User: The target is a RelE/ParE family plasmid stabilization system protein from Actinobacillus.

Target sequence: MLPKTIIYTPQAQRNLIEIAHNIVDFAGLESAIKVIGYIRKSVNLLAEFPEMGVQGIVKGTREIYPRRYRVVYKETEQNIIIITIMHGKRLYPR

Starting antibody Fv, numbered sequentially along each chain: VH: EVQLVQSGAEVKKPGSSVKVSCKASGGSISDDIYSWVRQAPGQGLEWMGGIFPILDTTNYAQKFQGRVTITADESTSTAYMELSSLRSEDTAVYYCARRDISLGYIASWGQGTLVTVSS VL: NFMLTQPHSVSESPGKTVTISCTRSSGSIGSSYVYWYQQRPGSAPTTVIYRYTQRPSGVPDRFSGSIDSSSNSASLTISGLKTEDEADYYCQSADSTRGLLVFGGGTKLTVL

This is the structural model for those sequences.
């Protein structure tokens, strides 16, 4: 079976930007890039291993926790849809 | 809510070192960014440096580069700042500050530690 | 590096509005966020504004922040002044590339 395509929703894209902003002012650009990079690398594994995440709190979703961030995703026939990304200590679902 | 409790006041001689501790309660120290900020009597806030424990990275203000060491111990939820080669100008209140990574601002400050450097 | 310049002191009467400026010496004020801290005598600072304009939970909406690209500055505005607002106020920004924080010199607000 071919690897599925990773698609970030607009919300997930905005979430990554916010994560970077919460790091960069106090730890620098290199630190922000490292955290974002680790999240993206972990997400990329879902293309080949779509069931590697645990069952999500929201029905029909799954979750992984790279660097203590919650990544909520769902699998379709062709895609892995990244729905939202937040620090694991944030309340979810809101 | 994460609370920060710092070690007690110290009196030091010029040329010695001081190590101030900052114990976090109510959360993991590795989740956030910890800064050390000092304030000399009657003066403003001066940033000394910070640590991001999850990446084990530190940043220091150039003024303190070479004299300050900032560390964190996850097992005790404690951050440390050590300042060496003390001189009278280092007399100040030293604060630790926790930037909550998920809120995006400094959400907690320690009570401050007075360090007095006198002969 | 850059500096952040604040007025040394400002004063105003209860119920009035005060604005405290924070001018950046080099590079754009818009290149990294500005944060504002309140410090009452004998106490540690607290955050009253983050990321230019946002309020932490529990900070009254009479505190507001803004920026002005033409004067290369940020401002803290406190409306409906109360006597408990008497404090020192610091702006703070960063060299975000290096993660090096910079504080303004502080402003003593007196409420008379």
């Amino acid at each position: 079976m071919l690897p599925k395509t990773i698609i970030y929703t607009p919300q997930a894209q905005r979430n990554l930007i916010e994560i970077a902003h919460n790091i960069v002012d106090f730890a620098g650009l290199e630190s922000a890039i490292k955290v974002i990079g680790y999240i993206r690398k972990s997400v990329n594994l879902l293309a080949e291993f779509p069931e590697m995440g645990v069952q999500g709190i929201v029905k029909g979703t799954r979750e992984i926790y790279p660097r203590r961030y919650r990544v909520v995703y769902k699998e379709t026939e062709q895609n892995i849809i990244i729905i939202t990304i937040m620090h694991g200590k944030r309340l979810y679902p809101r | 809510e994460v609370q920060l409790v710092q070690s007690g006041a110290e009196v030091k001689k010029p040329g010695s070192s001081v190590k101030v501790s900052c114990k976090a309660s109510g959360g993991s120290i590795s989740d956030d960014i910890y800064s050390w900020v000092r304030q000399a009597p009657g003066q403003g806030l001066e940033w000394m440096g910070g640590i991001f424990p999850i990446l084990d990275t530190t940043n220091y203000a150039q003024k303190f580069q070479g004299r300050v060491t900032i560390t964190a111990d996850e097992s005790t939820s404690t951050a440390y700042m050590e300042l060496s080669s003390l001189r009278s100008e280092d007399t100040a209140v030293y604060y630790c500050a926790r930037r909550d990574i998920s809120l995006g601002y400094i959400a907690s400050w320690g009570q401050g530690t007075l360090v007095t450097v006198s002969s | 590096n850059f500096m952040l310049t604040q007025p040394h002191s400002v004063s105003e009467s209860p119920g009035k509005t005060v604005t405290i400026s924070c001018t950046r010496s080099s590079g754009s004020i818009g290149s990294s966020y500005v944060y504002w801290y309140q410090q009452r005598p004998g106490s540690a600072p607290t955050t009253v504004i983050y990321r230019y304009t946002q309020r932490p939970s529990g900070v009254p909406d009479r505190f507001s922040g803004s920026i002005d690209s033409s004067s290369n500055s940020a401002s803290l505005t406190i409306s409906g002044l109360k006597t408990e607002d008497e404090a020192d106020y610091y702006c703070q920004s960063a060299d975000s590339t290096r993660g090096l924080l910079v504080f303004g010199g502080g402003t003593k607000l007196t409420v008379l």

Advisor: Every structure and outcome here comes from a model's prediction rather than an experiment.

User: The first trial is light-chain Q92F, in CDR-L3. Should I be worried or hopeful about binding?

Advisor: Worried: binding is predicted to worsen sharply. Light-chain Gln92 only grazes the target's Phe26, and with phenylalanine there the model finds no reliable placement for the antibody. So slight a contact explains little, though the ring may crowd the loop. The starting design remains the baseline.

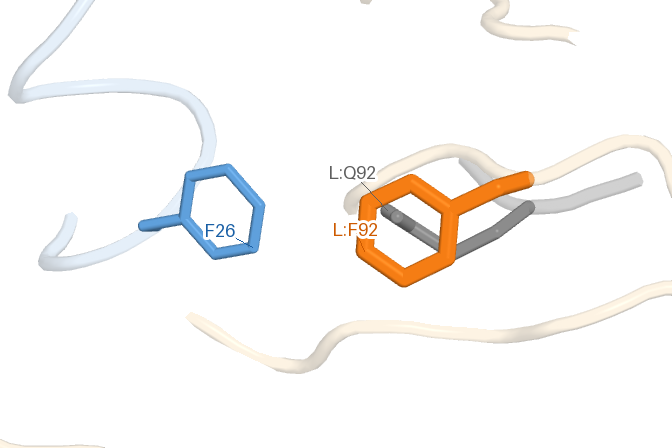
Light-chain Q92F beside the target's Phe26, with the old side chain gray, the new one orange and target residues blue. In every panel, a dashed line is a polar contact in that particular model; only those that persist from model to model count as bonds in the text.

User: True or false: light-chain G99A, also in CDR-L3, binds less tightly than the baseline.

Advisor: True, it is predicted to bind far less tightly. Light-chain Gly99 lies lightly against the target's stretch from Val24 to Gly28, and the alanine variant has no dependable bound arrangement. There may be no room for even a methyl group, or the loop may need a backbone shape that glycine adopts more easily. The glycine stays.

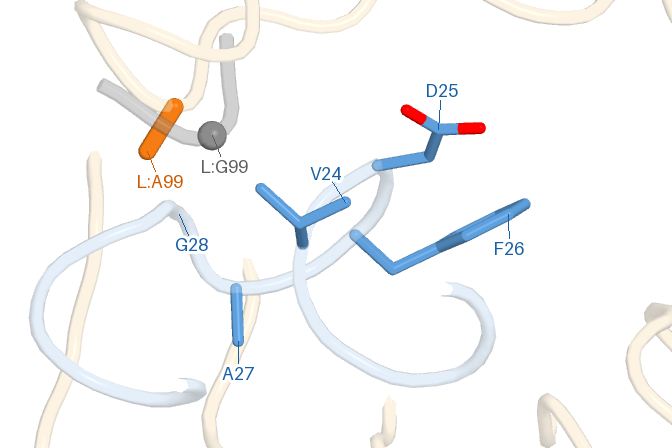
Light-chain G99A with the target's Val24, Asp25, Phe26, Ala27 and Gly28.

User: Does the antibody bind better with light-chain S96K, in the same loop?

Advisor: No, predicted binding is much worse. Light-chain Ser96 rests against the target's Val24, hydrogen-bonds to its Asp25 and shares a backbone hydrogen bond with its Leu29. With lysine, no convincing complex forms. Despite the nearby aspartate, a long, charged side chain seems to suit this partly nonpolar spot poorly. The change is dropped.

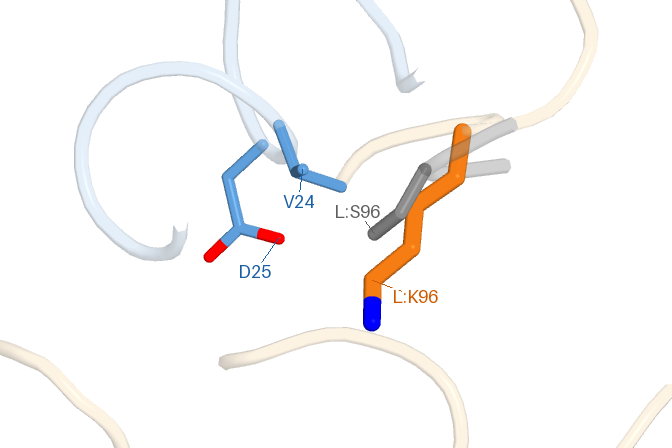
Light-chain S96K near the target's Val24 and Asp25.

User: With light-chain T97Y, next door, would you call the result a stronger or weaker binder?

Advisor: Stronger, in the prediction. Light-chain Thr97 meets the target's Leu29 only through a hydrogen bond between their backbones. Tyrosine keeps that bond and also lies against the leucine, so the gain probably comes from a broad ring covering nonpolar surface. This variant becomes the baseline.

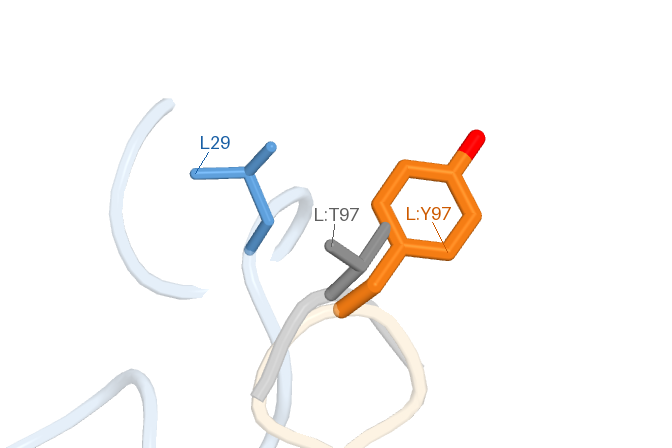
Light-chain T97Y beside the target's Leu29.

User: Is the interaction likely to be reinforced by light-chain S96Y?

Advisor: No, the model expects it to be undermined. Tyrosine still touches the target's Val24, but loses serine's hydrogen bond to target Asp25 and the backbone bond to target Leu29. The backbone loss suggests that the bulky ring pushes the loop out of position. The baseline is unchanged.

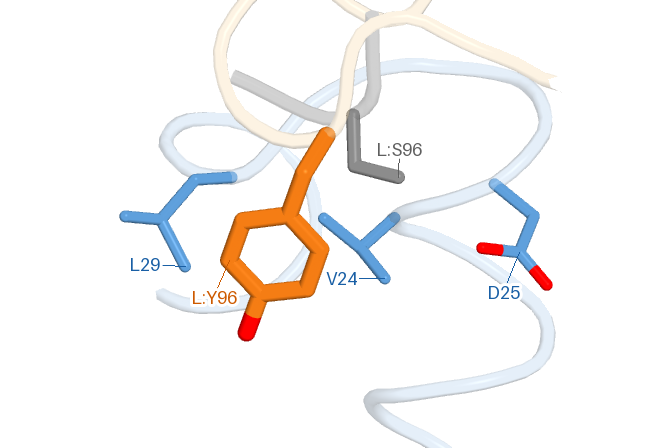
Light-chain S96Y with the target's Val24, Asp25 and Leu29.

User: Should light-chain Q92G worry me or reassure me?

Advisor: It should worry you, as predicted binding falls steeply. Glutamine's faint contact with the target's Phe26 again gives way to a complex the model cannot settle. Since both a large ring and no side chain fare badly, light-chain Gln92 may support the shape of CDR-L3 from within. It is retained.

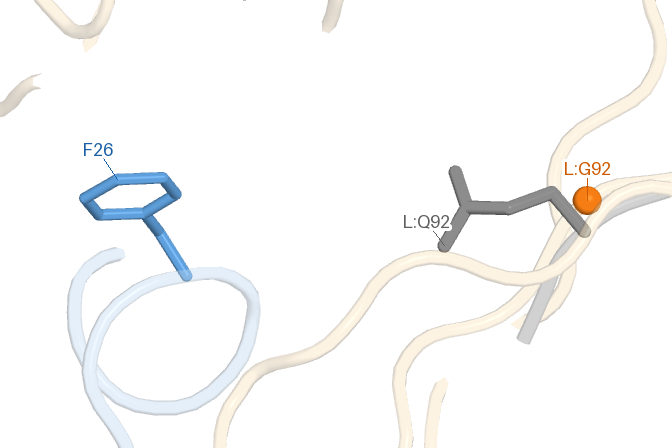
Light-chain Q92G beside the target's Phe26.

User: True or false: the light-chain S96V variant binds less tightly than the baseline.

Advisor: False; it is predicted to bind more tightly. Valine keeps the contact with target Val24 and the backbone bond to target Leu29, while giving up the hydrogen bond to target Asp25. Elsewhere, light-chain Tyr97 loses its backbone bond to that leucine, and heavy-chain Asp31 gains a salt bridge with target Lys89. A compact nonpolar group against the target's valine may be worth more than serine's hydroxyl. S96V joins T97Y in the baseline.

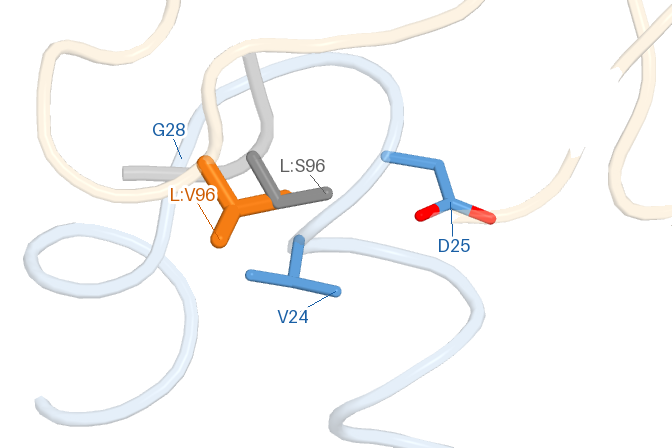
Light-chain S96V with the target's Val24, Asp25 and Gly28.

User: Does heavy-chain I101L, in CDR-H3, make it bind better?

Advisor: No, computed binding is about the same. Heavy-chain Ile101 leans on the target's His87, whereas leucine touches its Asn22 and Ile23 and makes a backbone hydrogen bond to the asparagine. Other contacts shift too, with heavy-chain Asp100 replacing heavy-chain Asp31 in a salt bridge to target Lys89. The gains and losses appear to cancel, and isoleucine stays.

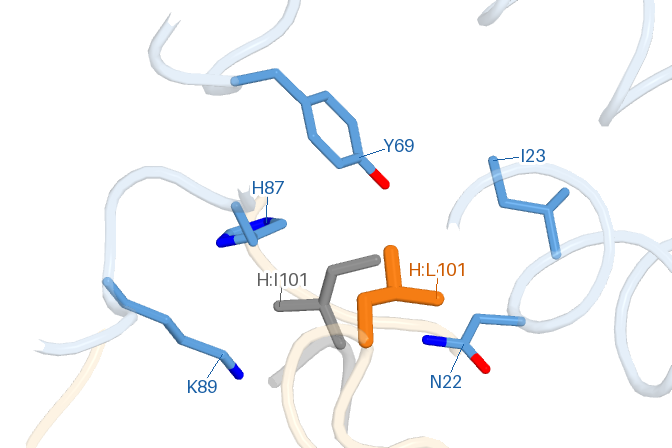
Heavy-chain I101L among the target's Asn22, Ile23, Tyr69, His87 and Lys89.

User: Would light-chain Y35T, in CDR-L1, give a stronger or weaker binder?

Advisor: A far weaker one, according to the model. Light-chain Tyr35 hydrogen-bonds to the target's Asp25 and presses against both that residue and target Phe26. With threonine, the antibody has no trustworthy docked position. Threonine also carries a hydroxyl, but probably lacks the reach and surface to do either job. The tyrosine is kept.

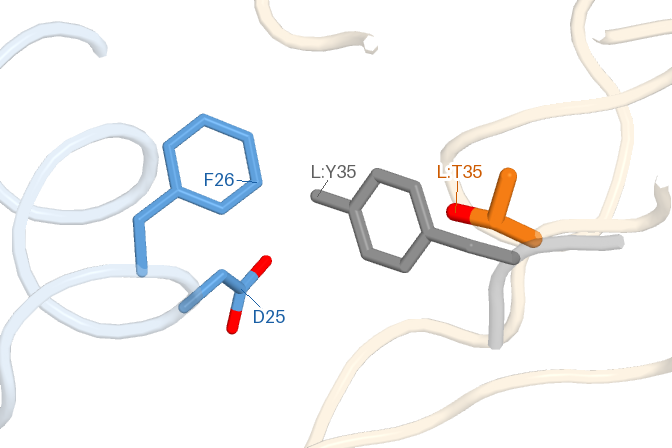
Light-chain Y35T beside the target's Asp25 and Phe26.

User: Is heavy-chain R99V, in CDR-H3, likely to reinforce the interaction?

Advisor: Yes, it is predicted to reinforce it greatly. Heavy-chain Arg99 touches the target's Phe26 and hydrogen-bonds to the backbone of its Asn22; valine keeps only the phenylalanine contact. Heavy-chain Ile33 now reaches target Ile23, and heavy-chain Ser30 meets target Arg68. Heavy-chain Asp31 gains a backbone bond to target His87 but loses its packing against that arginine and its salt bridge to target Lys89. A small hydrophobic residue plausibly fits beside the aromatic ring better than a long, charged one, letting neighboring loops settle. The change enters the baseline.

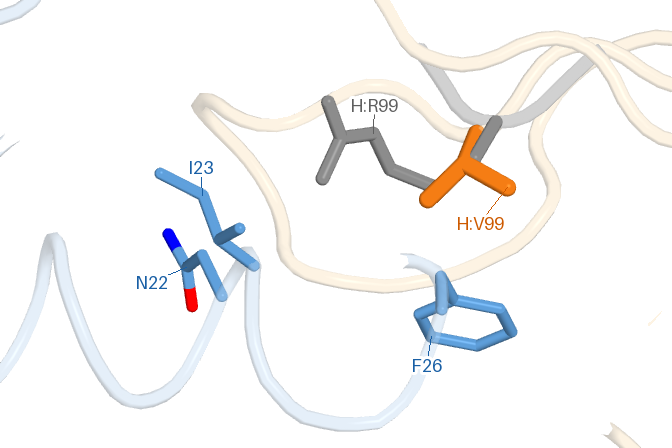
Heavy-chain R99V with the target's Asn22, Ile23 and Phe26.

User: Is heavy-chain D100E, one position along, cause for worry or for hope?

Advisor: For worry: binding is predicted to worsen. Both acids form a salt bridge with the target's Lys89. With glutamate, however, heavy-chain Ser102 loses its backbone bond to target Asn22 and touches target His87. The extra methylene may shift the loop to preserve the charge pair. Aspartate stays.

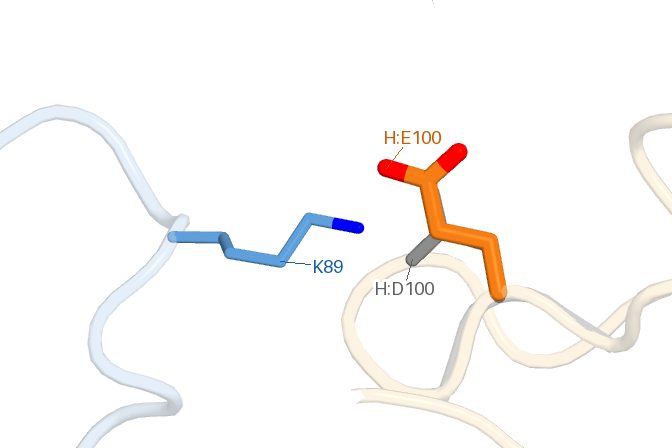
Heavy-chain D100E beside the target's Lys89.

User: True or false: heavy-chain L55Y, in CDR-H2, binds less tightly than the baseline.

Advisor: True, its modelled binding is weaker. Heavy-chain Leu55 nestles against Ser31, Lys34, Val35 and Tyr38 on a target helix. Tyrosine keeps the lysine and valine contacts, but leaves the others and reaches target Arg67. Heavy-chain Thr57 gains contacts with the helix, while CDR-H1 loses some with target Arg68 and His87. The larger ring seems to disturb the fit beyond its own site, so it is not adopted.

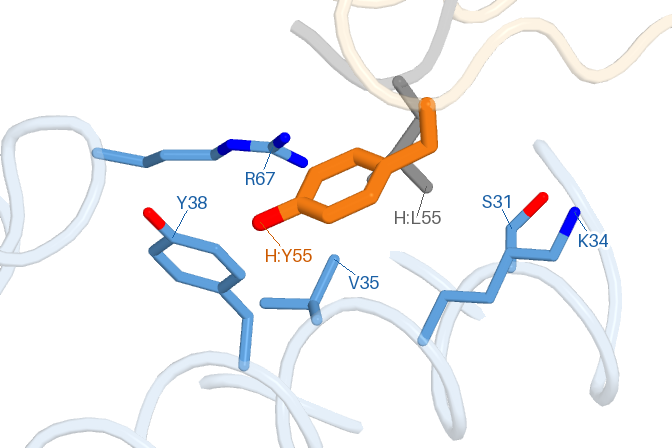
Heavy-chain L55Y with the target's Ser31, Lys34, Val35, Tyr38 and Arg67.

User: Does the antibody bind better with heavy-chain F52D, in the same loop?

Advisor: No, it is expected to bind far worse. Heavy-chain Phe52 covers the target's Ile23, Ala27, Ser31 and Val35, while aspartate makes no lasting contact. Heavy-chain Leu55 also loses touch with target Tyr38. A short, charged group presumably leaves this largely hydrophobic patch unfilled and is costly to bury. The baseline stands.

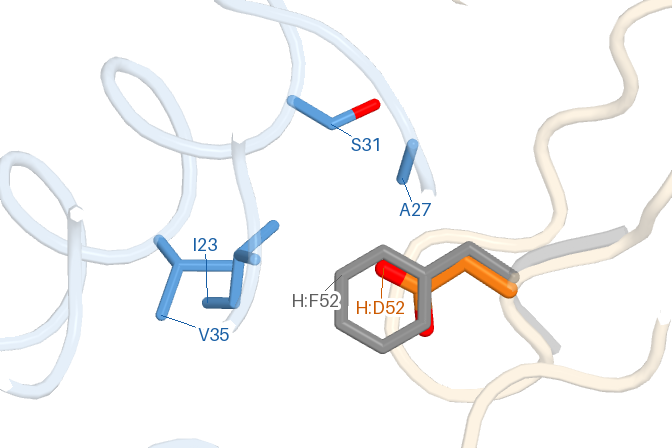
Heavy-chain F52D with the target's Ile23, Ala27, Ser31 and Val35.

User: If heavy-chain I101H were made, would the binder be stronger or weaker?

Advisor: Much weaker, by prediction. In the current baseline, heavy-chain Ile101 has a backbone bond to target Asn22 and touches target His87. Histidine keeps both, adds packing against the target's Ile23 and Tyr69, and hydrogen-bonds to the tyrosine. Meanwhile, heavy-chain Ile33 and Ile54 lose contact with target Ile23 and Arg68, respectively. The contacts do not readily explain so large a drop. Since leucine is tolerated, burying a polar ring may be the cost. Isoleucine remains.

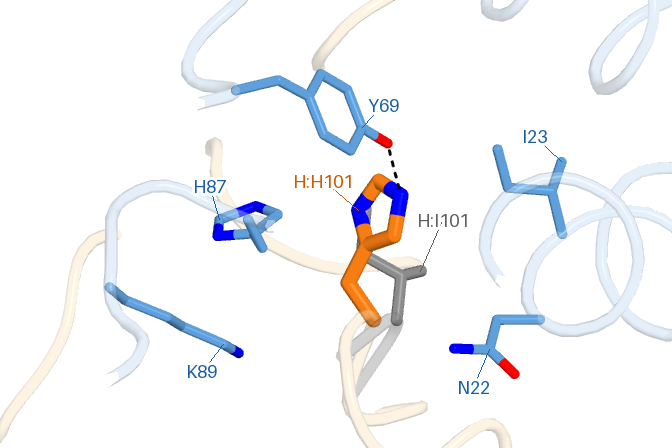
Heavy-chain I101H among the target's Asn22, Ile23, Tyr69, His87 and Lys89.

User: Is the interaction likely to be reinforced by heavy-chain D32N, in CDR-H1?

Advisor: No, it is predicted to be severely undermined. Heavy-chain Asp32 forms a salt bridge with the target's Lys89, whereas asparagine holds no consistent contact. Heavy-chain Asp31 also slips off that lysine, and contacts around target Arg68 rearrange. Asparagine is nearly the same size as aspartate, which points to the negative charge as the important feature. The change is set aside.

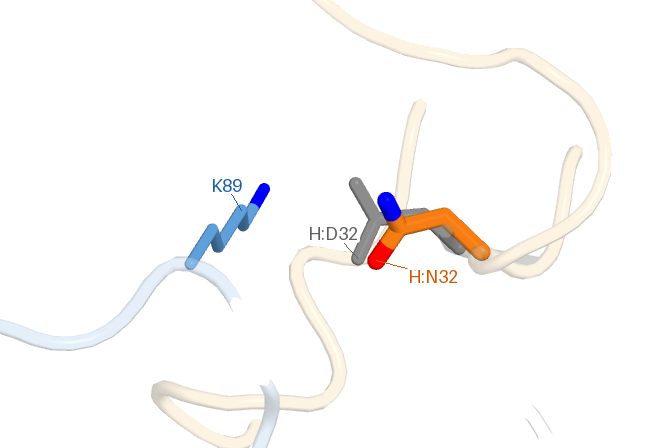
Heavy-chain D32N beside the target's Lys89.

User: Should I be uneasy or optimistic about light-chain Y33K, in CDR-L1?

Advisor: Neither, as it seems to leave predicted binding alone. Tyrosine and lysine both rest against the target's Asp25, and lysine forms no salt bridge with it despite the opposite charge. Heavy-chain Ile54 gains a backbone bond to target Arg67 without evident benefit. The ring appears dispensable here, but the baseline keeps it.

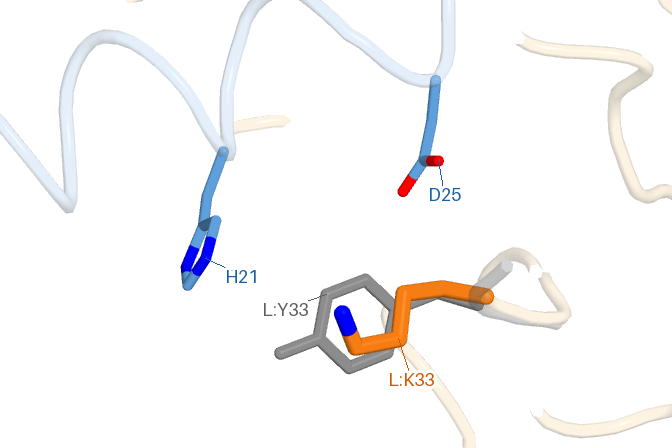
Light-chain Y33K near the target's His21 and Asp25.

User: True or false: light-chain V96M binds less tightly than the baseline.

Advisor: False; computed binding is roughly equal. Like valine, methionine touches the target's Val24 and keeps the backbone bond to its Leu29, and light-chain Ser32 adds a hydrogen bond to target Asp25. Length alone therefore seems not to be the obstacle at this position: a flexible nonpolar chain is accommodated where charged lysine and rigid tyrosine are not. Valine stays.

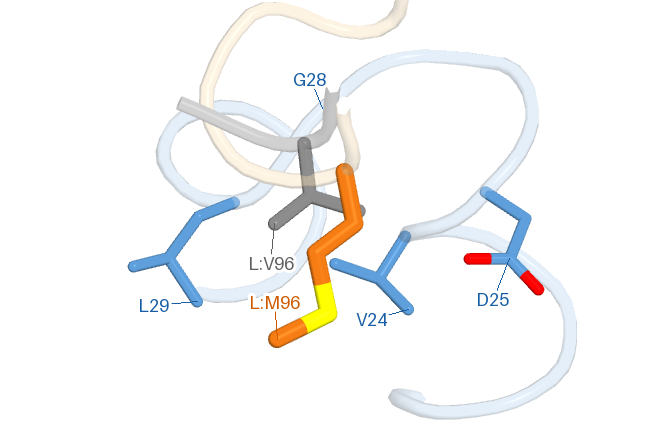
Light-chain V96M with the target's Val24, Asp25, Gly28 and Leu29.

User: Which design comes out best overall?

Advisor: The one carrying light-chain T97Y, light-chain S96V and heavy-chain R99V. It is predicted to bind far better than the start, with a well-defined modelled interface.

Final sequence: VH: EVQLVQSGAEVKKPGSSVKVSCKASGGSISDDIYSWVRQAPGQGLEWMGGIFPILDTTNYAQKFQGRVTITADESTSTAYMELSSLRSEDTAVYYCARVDISLGYIASWGQGTLVTVSS VL: NFMLTQPHSVSESPGKTVTISCTRSSGSIGSSYVYWYQQRPGSAPTTVIYRYTQRPSGVPDRFSGSIDSSSNSASLTISGLKTEDEADYYCQSADVYRGLLVFGGGTKLTVL

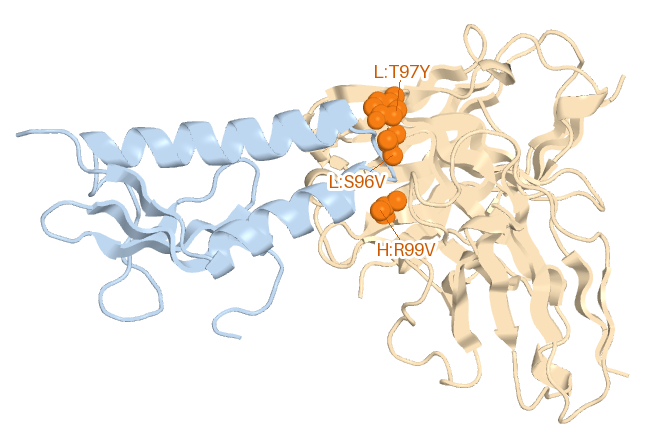
The whole final complex, with the target pale blue, the antibody pale orange and the side chains that differ from the start as orange spheres.

User: What does this target want from a binder?

Advisor: The predictions favor nonpolar cover for the target's stretch from Ile23 to Leu29. That means a small hydrophobic residue at heavy-chain 99 against target Phe26, valine or methionine at light-chain 96 against target Val24, and tyrosine at light-chain 97 over target Leu29. Heavy-chain Phe52 and Leu55 extend this cover onto the adjoining helix, while heavy-chain 101 does best with isoleucine or leucine.

They also favor well-placed polar partners: light-chain Tyr35 for target Asp25, and aspartates at heavy-chain 32 and 100 for target Lys89. Light-chain Gln92 and Gly99 are worth preserving although they hardly touch the target, whereas light-chain 33 accepts tyrosine or lysine.

They disfavor charged or polar replacements at the hydrophobic sites, tyrosine's bulk at light-chain 96 or heavy-chain 55, neutralizing heavy-chain Asp32 and lengthening heavy-chain Asp100. Hydrogen bonds alone are a poor guide, since both valine changes give one up and still improve predicted binding.